# Residue replacements in a minibinder against a NUDIX domain protein

The target was a NUDIX domain-containing protein from Oceanospirillum.

Target sequence: MSRERIAALPVRKRKNRADEICLVTSRQHGYWMIPMGKKERKLSKADVARLEAYEEAGVLGTLSRRKCFAVNTCSGKKGKKRSVIIYPMKVRNILKRWPEKRERKRCWIPVKKLKKYLADKTLAKAISKQLI

Starting binder sequence: MKLSAKSLEGQFNVMKNFKEEYRKSKSKDDKEFFLSMLFFAFYIALKKFPNPKDKEEIVKVFLSLIKN

Predicted structure:
């Protein structure tokens, strides 16, 4: 049975430029992804999203629970199905030191380049549609 | 310093890091934000470490941080 994943979608505003999305590399294979993790019994989904953004990406901000959305996608080597619940986050702070800095790279890309960078192309399409 | 949220020591370091960001902040808005992040880290620590002895240590560390 595929498992639910909870993700943050960190968006930062740029003066005179397109909005940017924070991506991080996965631990095992180094492919670009958005911050995400498994749900936790003792935490709300929104709290998981905030926590993963902080731990994986060093990003703090405000979530929009009303704008959260789900994407059914296939990820992994065998195309296993999973549901990703995505909480858009308005970025407030980008930290120079964070829990997983030594294990993950971080980058900021314009929304229009999501399909180029994000390994999960289904996810990239859904995010692009939601943010335009 | 290890900032991992998976260990108790890591959680203490996360709280300490947010306190330091609070102290370094120059605007009231940023100070309020990092104070809220300190409270969030405290809340997360209590949720992730339900053992009563761990909770006692989490509370002790948190109180020491807000006193100063």
């Amino acid at each position: 049975m595929s498992r639910e994943r909870i993700a943050a979608l960190p968006v930062r505003k740029r003066k005179n430029r397109a909005d940017e999305i924070c991506l991080v590399t996965s631990r095992q294979h180094g492919y670009w992804m958005i911050p995400m993790g498994k749900k936790e019994r003792k935490l709300s989904k929104a709290d998981v999203a905030r926590l993963e953004a902080y731990e994986e990406a060093g990003v703090l901000g405000t979530l929009s629970r009303r704008k959260c959305f789900a994407v059914n996608t296939c990820s992994g080597k065998k195309g296993k199905k999973r549901s990703v619940i995505i909480y858009p986050m308005k970025v407030r702070n980008i930290l120079k030191r964070w829990p997983e800095k030594r294990e993950r790279k971080r980058c900021w890309i314009p929304v229009k380049k999501l399909k180029k960078y994000l390994a999960d192309k289904t996810l990239a399409k859904a995010i692009s549609k939601q943010l335009i | 310093m290890k900032l991992s949220a998976k260990s108790l020591e890591g959680q203490f370091n996360v709280m300490k890091n947010f306190k330091e960001e609070y102290r370094k902040s120059k605007s009231k808005d940023d100070k309020e934000f990092f104070l809220s992040m300190l409270f969030f880290a405290f809340y997360i620590a209590l949720k992730k470490f339900p053992n009563p002895k761990d909770k006692e240590e989490i509370v002790k560390v948190f109180l020491s941080l807000i006193k100063n």

All structures were computed rather than measured, so read every effect on binding as a prediction.

## Trial 1: Phe33Gln and Phe40Glu

Adding Phe33Gln and Phe40Glu to the binder was predicted to make binding much weaker. Both phenylalanines sat on helix 2, Phe33 against the target's Leu60, Arg92 and Asn93, and Phe40 against its Asp47 and Arg50. The variant could not be placed reliably, so I can only infer that polar side chains were poor substitutes for one or both rings. The starting design remained the current lead.

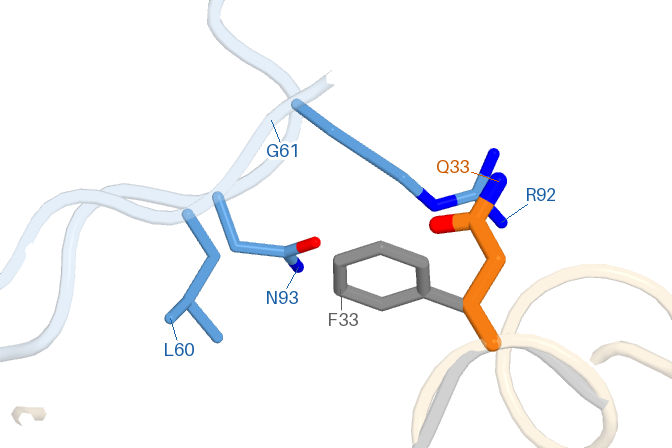
Phe33Gln overlaid on the earlier pose, with the old side chain gray, the new one orange, and target Leu60, Gly61, Arg92 and Asn93 blue. Each close-up shows one of several predicted models, with close polar atoms joined by dashes; a bond that most other predictions lack is treated as absent in the text.

## Trial 2: Ala5Thr

The Ala5Thr replacement greatly helped predicted binding. In the binder's N-terminal loop, alanine had simply rested against target Glu55. Threonine kept that contact and added a hydrogen bond, its hydroxyl being a natural partner for a carboxylate. Elsewhere, binder Lys48 gained a salt bridge to target Glu40, while binder Asp29 lost one to target Arg92. This became the current lead.

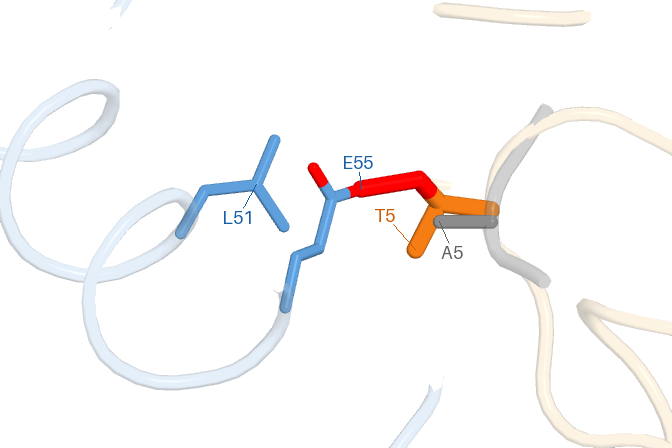
Ala5Thr beside target Leu51 and Glu55.

## Trial 3: Leu3Lys

With Leu3Lys in place, the binder was predicted to underperform the current lead. The loop leucine had lain against target Arg97, Trp98 and Pro99, whereas lysine found no lasting partner, and binder Met1 lost its backbone hydrogen bond to target Arg97. A positive charge probably suited neither those rings nor the arginine. Leu3 stayed.

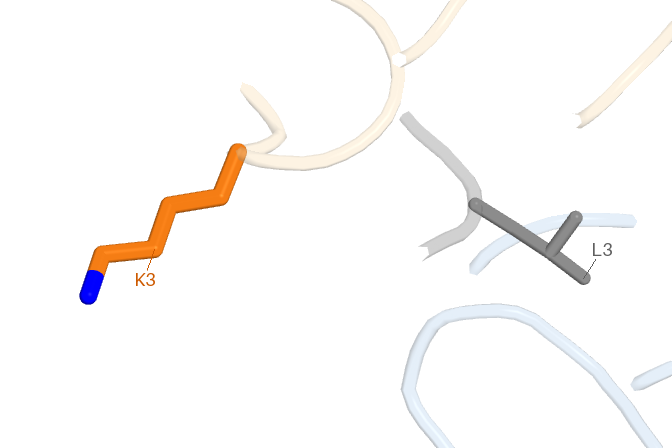
Leu3Lys, with the old binder overlaid on the new pose and no target residue near enough to draw.

## Trial 4: Lys6Arg and Phe33Tyr

Carrying Lys6Arg and Phe33Tyr, the binder was severely impaired in modelled binding relative to the current lead. Loop position 6 traded a salt bridge with target Glu55 for one with Glu103, and its arginine sat near the like charge of target Arg27. Tyr33 hydrogen-bonded to the target's Gly61 backbone but gave up Asn93. Either repulsion or altered packing could have been responsible, and both replacements were dropped.

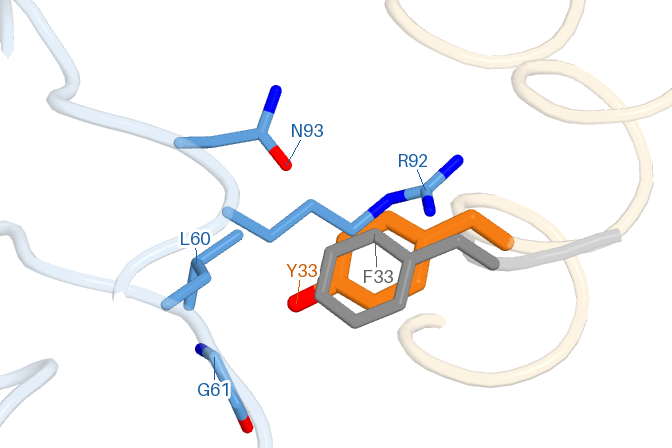
Phe33Tyr among target Leu60, Gly61, Arg92 and Asn93.

## Trial 5: Thr5Ser

Introducing Thr5Ser was expected to make binding far weaker. Serine preserved the hydrogen bond to target Glu55 but no longer packed against it, and the backbone bond from binder Met1 to target Arg97 disappeared. A hydroxyl alone thus seemed insufficient: threonine's methyl group probably supplied packing and steadied the loop. Thr5 was retained.

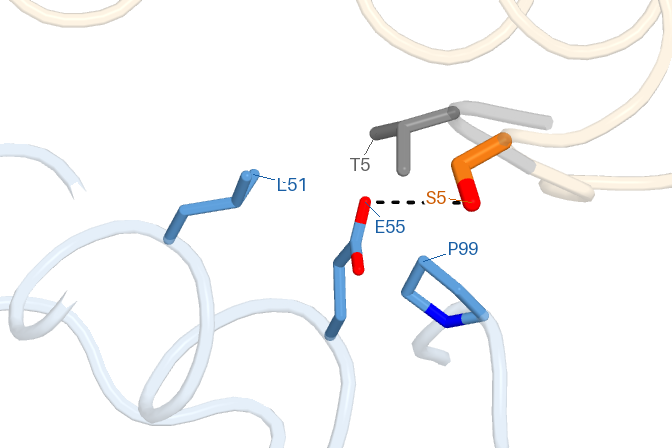
Thr5Ser with target Leu51, Glu55 and Pro99.

## Trial 6: Leu3Ile and Phe40Trp

The Leu3Ile and Phe40Trp pair was roughly neutral for predicted binding. Ile3 only grazed target Pro99, surrendering leucine's hold on Arg97 and Trp98. Trp40 kept phenylalanine's contacts, hydrogen-bonded to target Asp47 and reached target Leu51. A loss in the loop may have cancelled a gain on the helix. The current lead stood.

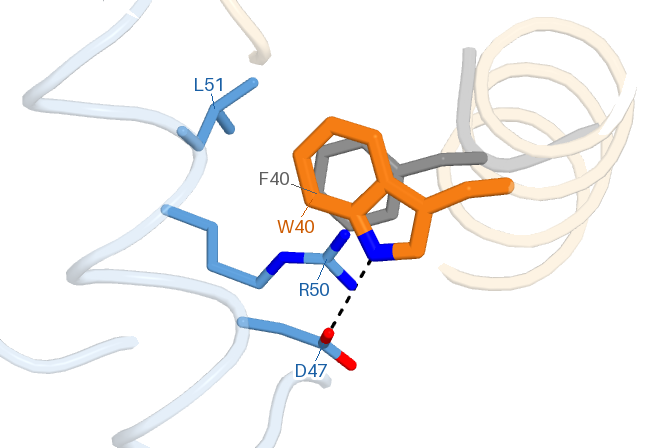
Phe40Trp against target Asp47, Arg50 and Leu51.

## Trial 7: Phe40Asn and Lys47Tyr

With Phe40Asn and Lys47Tyr in place, the binder fell short of the current lead in computed binding. It also docked differently. Asn40 left the target's Asp47 and Arg50 and merely brushed its Lys42 and Leu43, while Tyr47, further along helix 2, lost lysine's contact with target Leu43. With the whole pose altered, I could not apportion the loss, and neither replacement was kept.

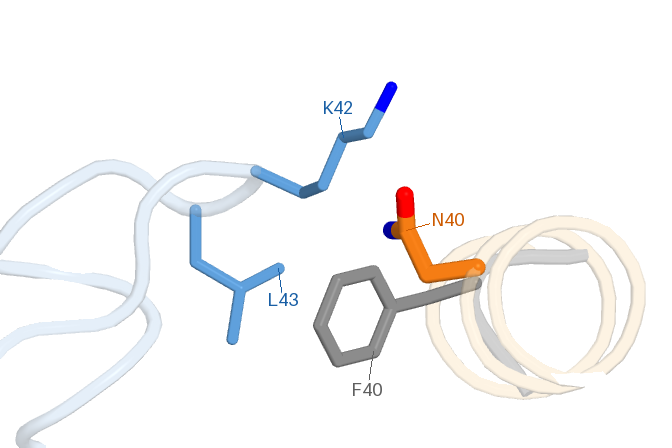
Phe40Asn near target Lys42 and Leu43, with the old binder overlaid on the new pose.

## Trial 8: Asn17His and Phe40Trp

Carrying Asn17His and Phe40Trp, the binder improved on the current lead in predicted binding. On helix 1, His17 leaned against target Arg97, to which asparagine had hydrogen-bonded. Trp40 again bonded to target Asp47 and covered Arg50 and Leu51. An indole offers both a broad face and an NH donor, which plausibly suited this partly charged, partly nonpolar patch, although the trial did not separate the replacements. Both were carried forward.

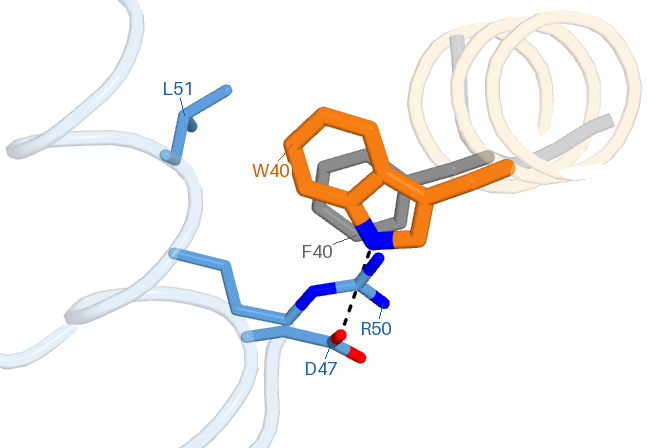
Phe40Trp with target Asp47, Arg50 and Leu51.

## Trial 9: Tyr43Phe and Lys47Arg

Adding Tyr43Phe and Lys47Arg was predicted to leave binding about the same. On helix 2, Tyr43 had only skimmed target Asp47, so phenylalanine's lack of a stable contact probably cost little. Arg47 lay against target Leu43 as lysine had, preserving a long, positively charged side chain. Neither was adopted.

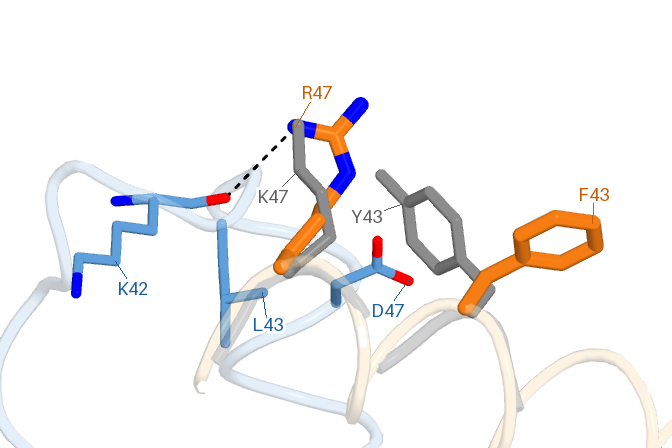
Lys47Arg and Tyr43Phe near target Lys42, Leu43 and Asp47.

## Trial 10: Leu3Ile and Phe18Tyr

The Leu3Ile and Phe18Tyr replacements badly hurt modelled binding. Leu3 had covered target Arg97 through Pro99, and Phe18, on helix 1, had met target Tyr54 and Leu60. No trustworthy pose emerged, so new contacts could not explain the result. Isoleucine may have loosened the loop, or the added hydroxyl may have fitted poorly in a nonpolar spot. The pair was discarded.

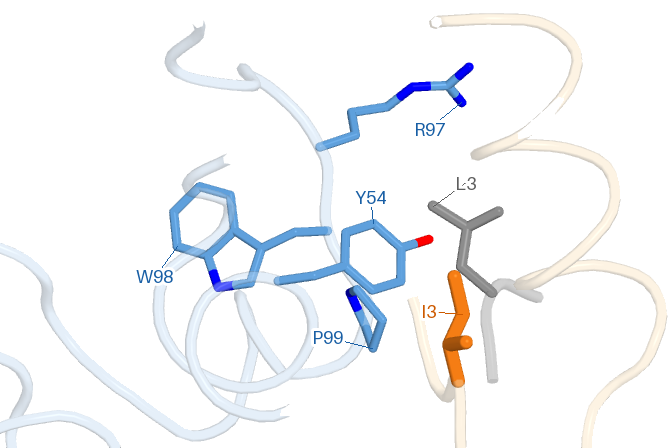
Leu3Ile with target Tyr54, Arg97, Trp98 and Pro99.

## Trial 11: His17Asn and Met37Ile

With His17Asn and Met37Ile in place, the binder was predicted to roughly match the current lead. Asn17 recovered its hydrogen bond to target Arg97, and Ile37, on helix 2, took over methionine's hydrophobic contact with target Leu60. That position 17 could revert so cheaply pointed to Trp40 as the source of the gain in trial 8, unless Ile37 masked a loss. His17 and Met37 stayed.

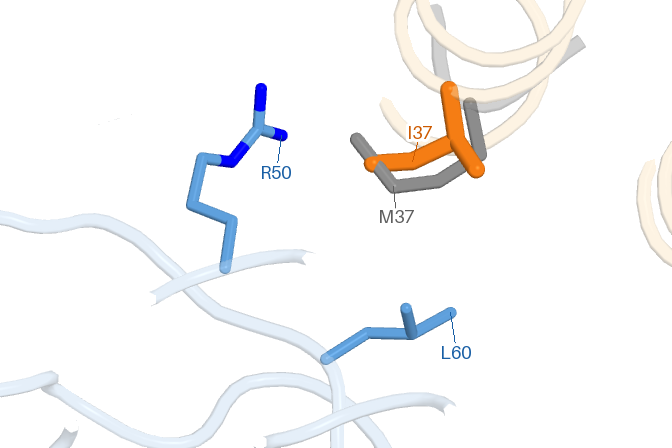
Met37Ile beside target Arg50 and Leu60.

## Trial 12: Phe33Trp and Trp40Val

Carrying Phe33Trp and Trp40Val, the binder fell far behind the current lead in expected binding. Trp33 spread onto target Gly61 and Thr62 and hydrogen-bonded to Asn93. Val40, however, held none of tryptophan's contacts, and binder Ile44 came away from target Leu43 and Asp47. I suspect the small valine cost more than Trp33 could repay, though the larger ring might itself have been unfavorable. Neither was kept.

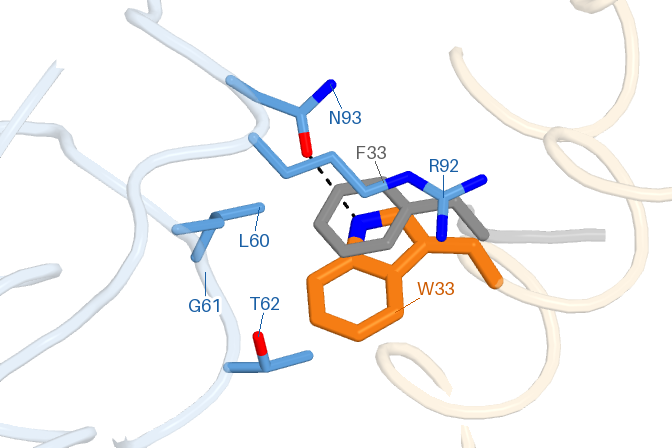
Phe33Trp among target Leu60, Gly61, Thr62, Arg92 and Asn93.

## Trial 13: Val14Ile

Adding Val14Ile made essentially no difference to predicted binding. On helix 1, isoleucine rested on target Tyr54 just as valine had, and its extra carbon found no new partner. Contacts elsewhere shifted both ways, with binder Ile44, for example, exchanging target Asp47 for Leu51. The current lead was unchanged.

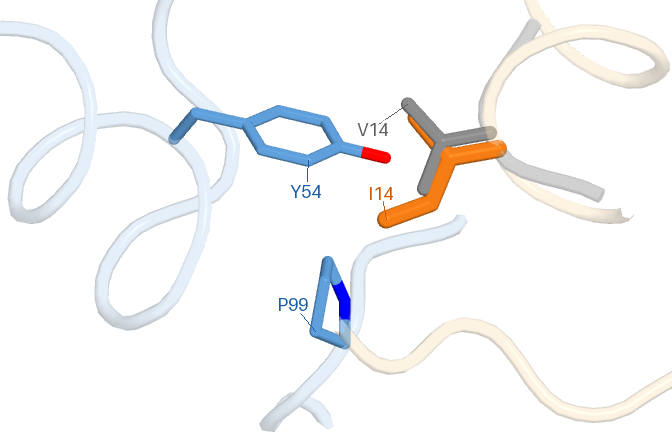
Val14Ile near target Tyr54 and Pro99.

## Trial 14: His17Met

The His17Met replacement sharply hurt computed binding. Histidine had lain against target Arg97, but methionine settled on the target's Tyr54 and Leu95. Meanwhile, binder Phe18 lost Tyr54, binder Phe34 lost Leu95, and binder Leu3 lost target Trp98. Despite some new contacts nearby, the flexible hydrophobic side chain appeared to compete with its neighbors for the same surface. His17 was retained.

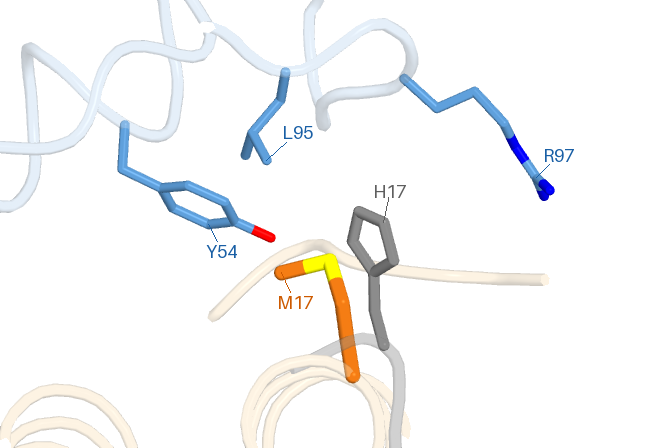
His17Met with target Tyr54, Leu95 and Arg97.

## Trial 15: Trp40Tyr and Lys48Gln

With Trp40Tyr and Lys48Gln in place, the binder was predicted to underperform the current lead by a wide margin. In a changed pose, Tyr40 abandoned the target's Asp47 patch for its Glu40, Lys42 and Leu43, hydrogen-bonding to the glutamate. Gln48, on helix 2, lacked even lysine's glancing contacts. An aromatic ring with a donor was apparently not enough to hold the pose, at least with the lysine's charge also gone. Both were rejected.

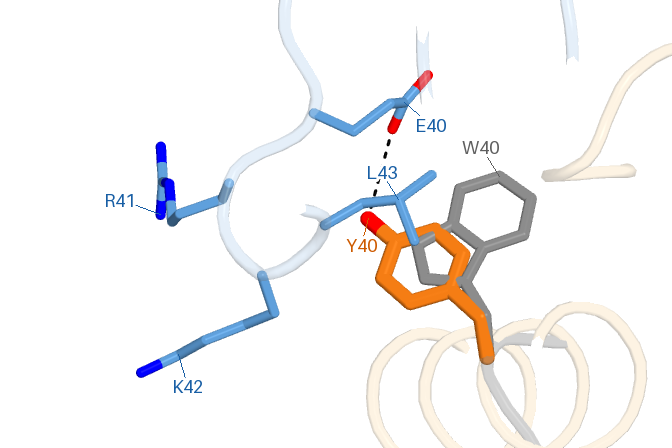
Trp40Tyr near target Glu40, Arg41, Lys42 and Leu43, with the old binder overlaid on the new pose.

## Trial 16: Val14Ile and Phe34Leu

Carrying Val14Ile and Phe34Leu, the binder was improved in predicted binding over the current lead. Ile14 stayed on target Tyr54, while Leu34, on helix 2, kept target Asn93 but released Leu95. Binder His17 and Glu21 now met Leu95 instead, and binder Phe33 reached target Gly61. Since Val14Ile alone had been neutral, Phe34Leu made the difference, at least alongside Ile14, perhaps because a smaller side chain let its neighbors settle closer. Both were kept.

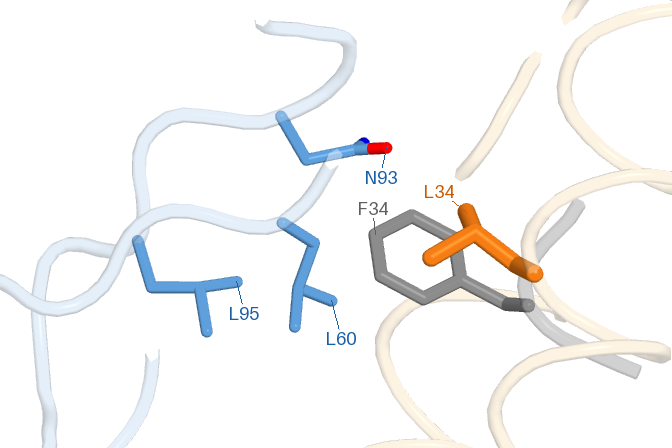
Phe34Leu beside target Leu60, Asn93 and Leu95.

## The final design and what the target wants

The best design came from trial 16. It carried Ala5Thr, Val14Ile, Asn17His, Phe34Leu and Phe40Trp, had a confidently modelled interface, and was predicted to bind far better than the starting design.

Final binder sequence: MKLSTKSLEGQFNIMKHFKEEYRKSKSKDDKEFLLSMLFWAFYIALKKFPNPKDKEEIVKVFLSLIKN

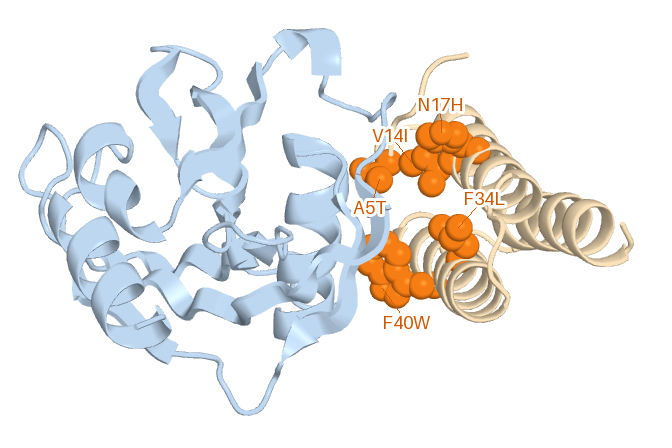
The final complex, with the target pale blue, the binder pale orange, and side chains that differ from the start as orange spheres.

In the binder's loop, the predictions favor leucine at position 3, against target Arg97, Trp98 and Pro99, and threonine at 5, offering both packing and a hydrogen bond to target Glu55. On helix 1, they favor valine or isoleucine at 14 and phenylalanine at 18 over target Tyr54, with histidine or asparagine at 17 beside target Arg97.

On helix 2, they favor phenylalanine at 33 across target Leu60, Arg92 and Asn93, leucine at 34, methionine or isoleucine at 37, and tryptophan at 40 to span target Asp47, Arg50 and Leu51. Positions 43 and 47 tolerated conservative replacements. Salt bridges from binder Asp29 and Asp30 to target Arg92, and from binder Lys48 to target Glu40, completed the modelled interface but were never tested in isolation.

The predictions argue against lysine at binder position 3, serine at 5 and methionine at 17. Less certainly, because these came in pairs, they disfavor replacing Lys6, Phe18 or Phe33, or putting glutamate, asparagine, valine or tyrosine at 40. Throughout, new polar contacts were most promising when the surrounding packing was largely preserved.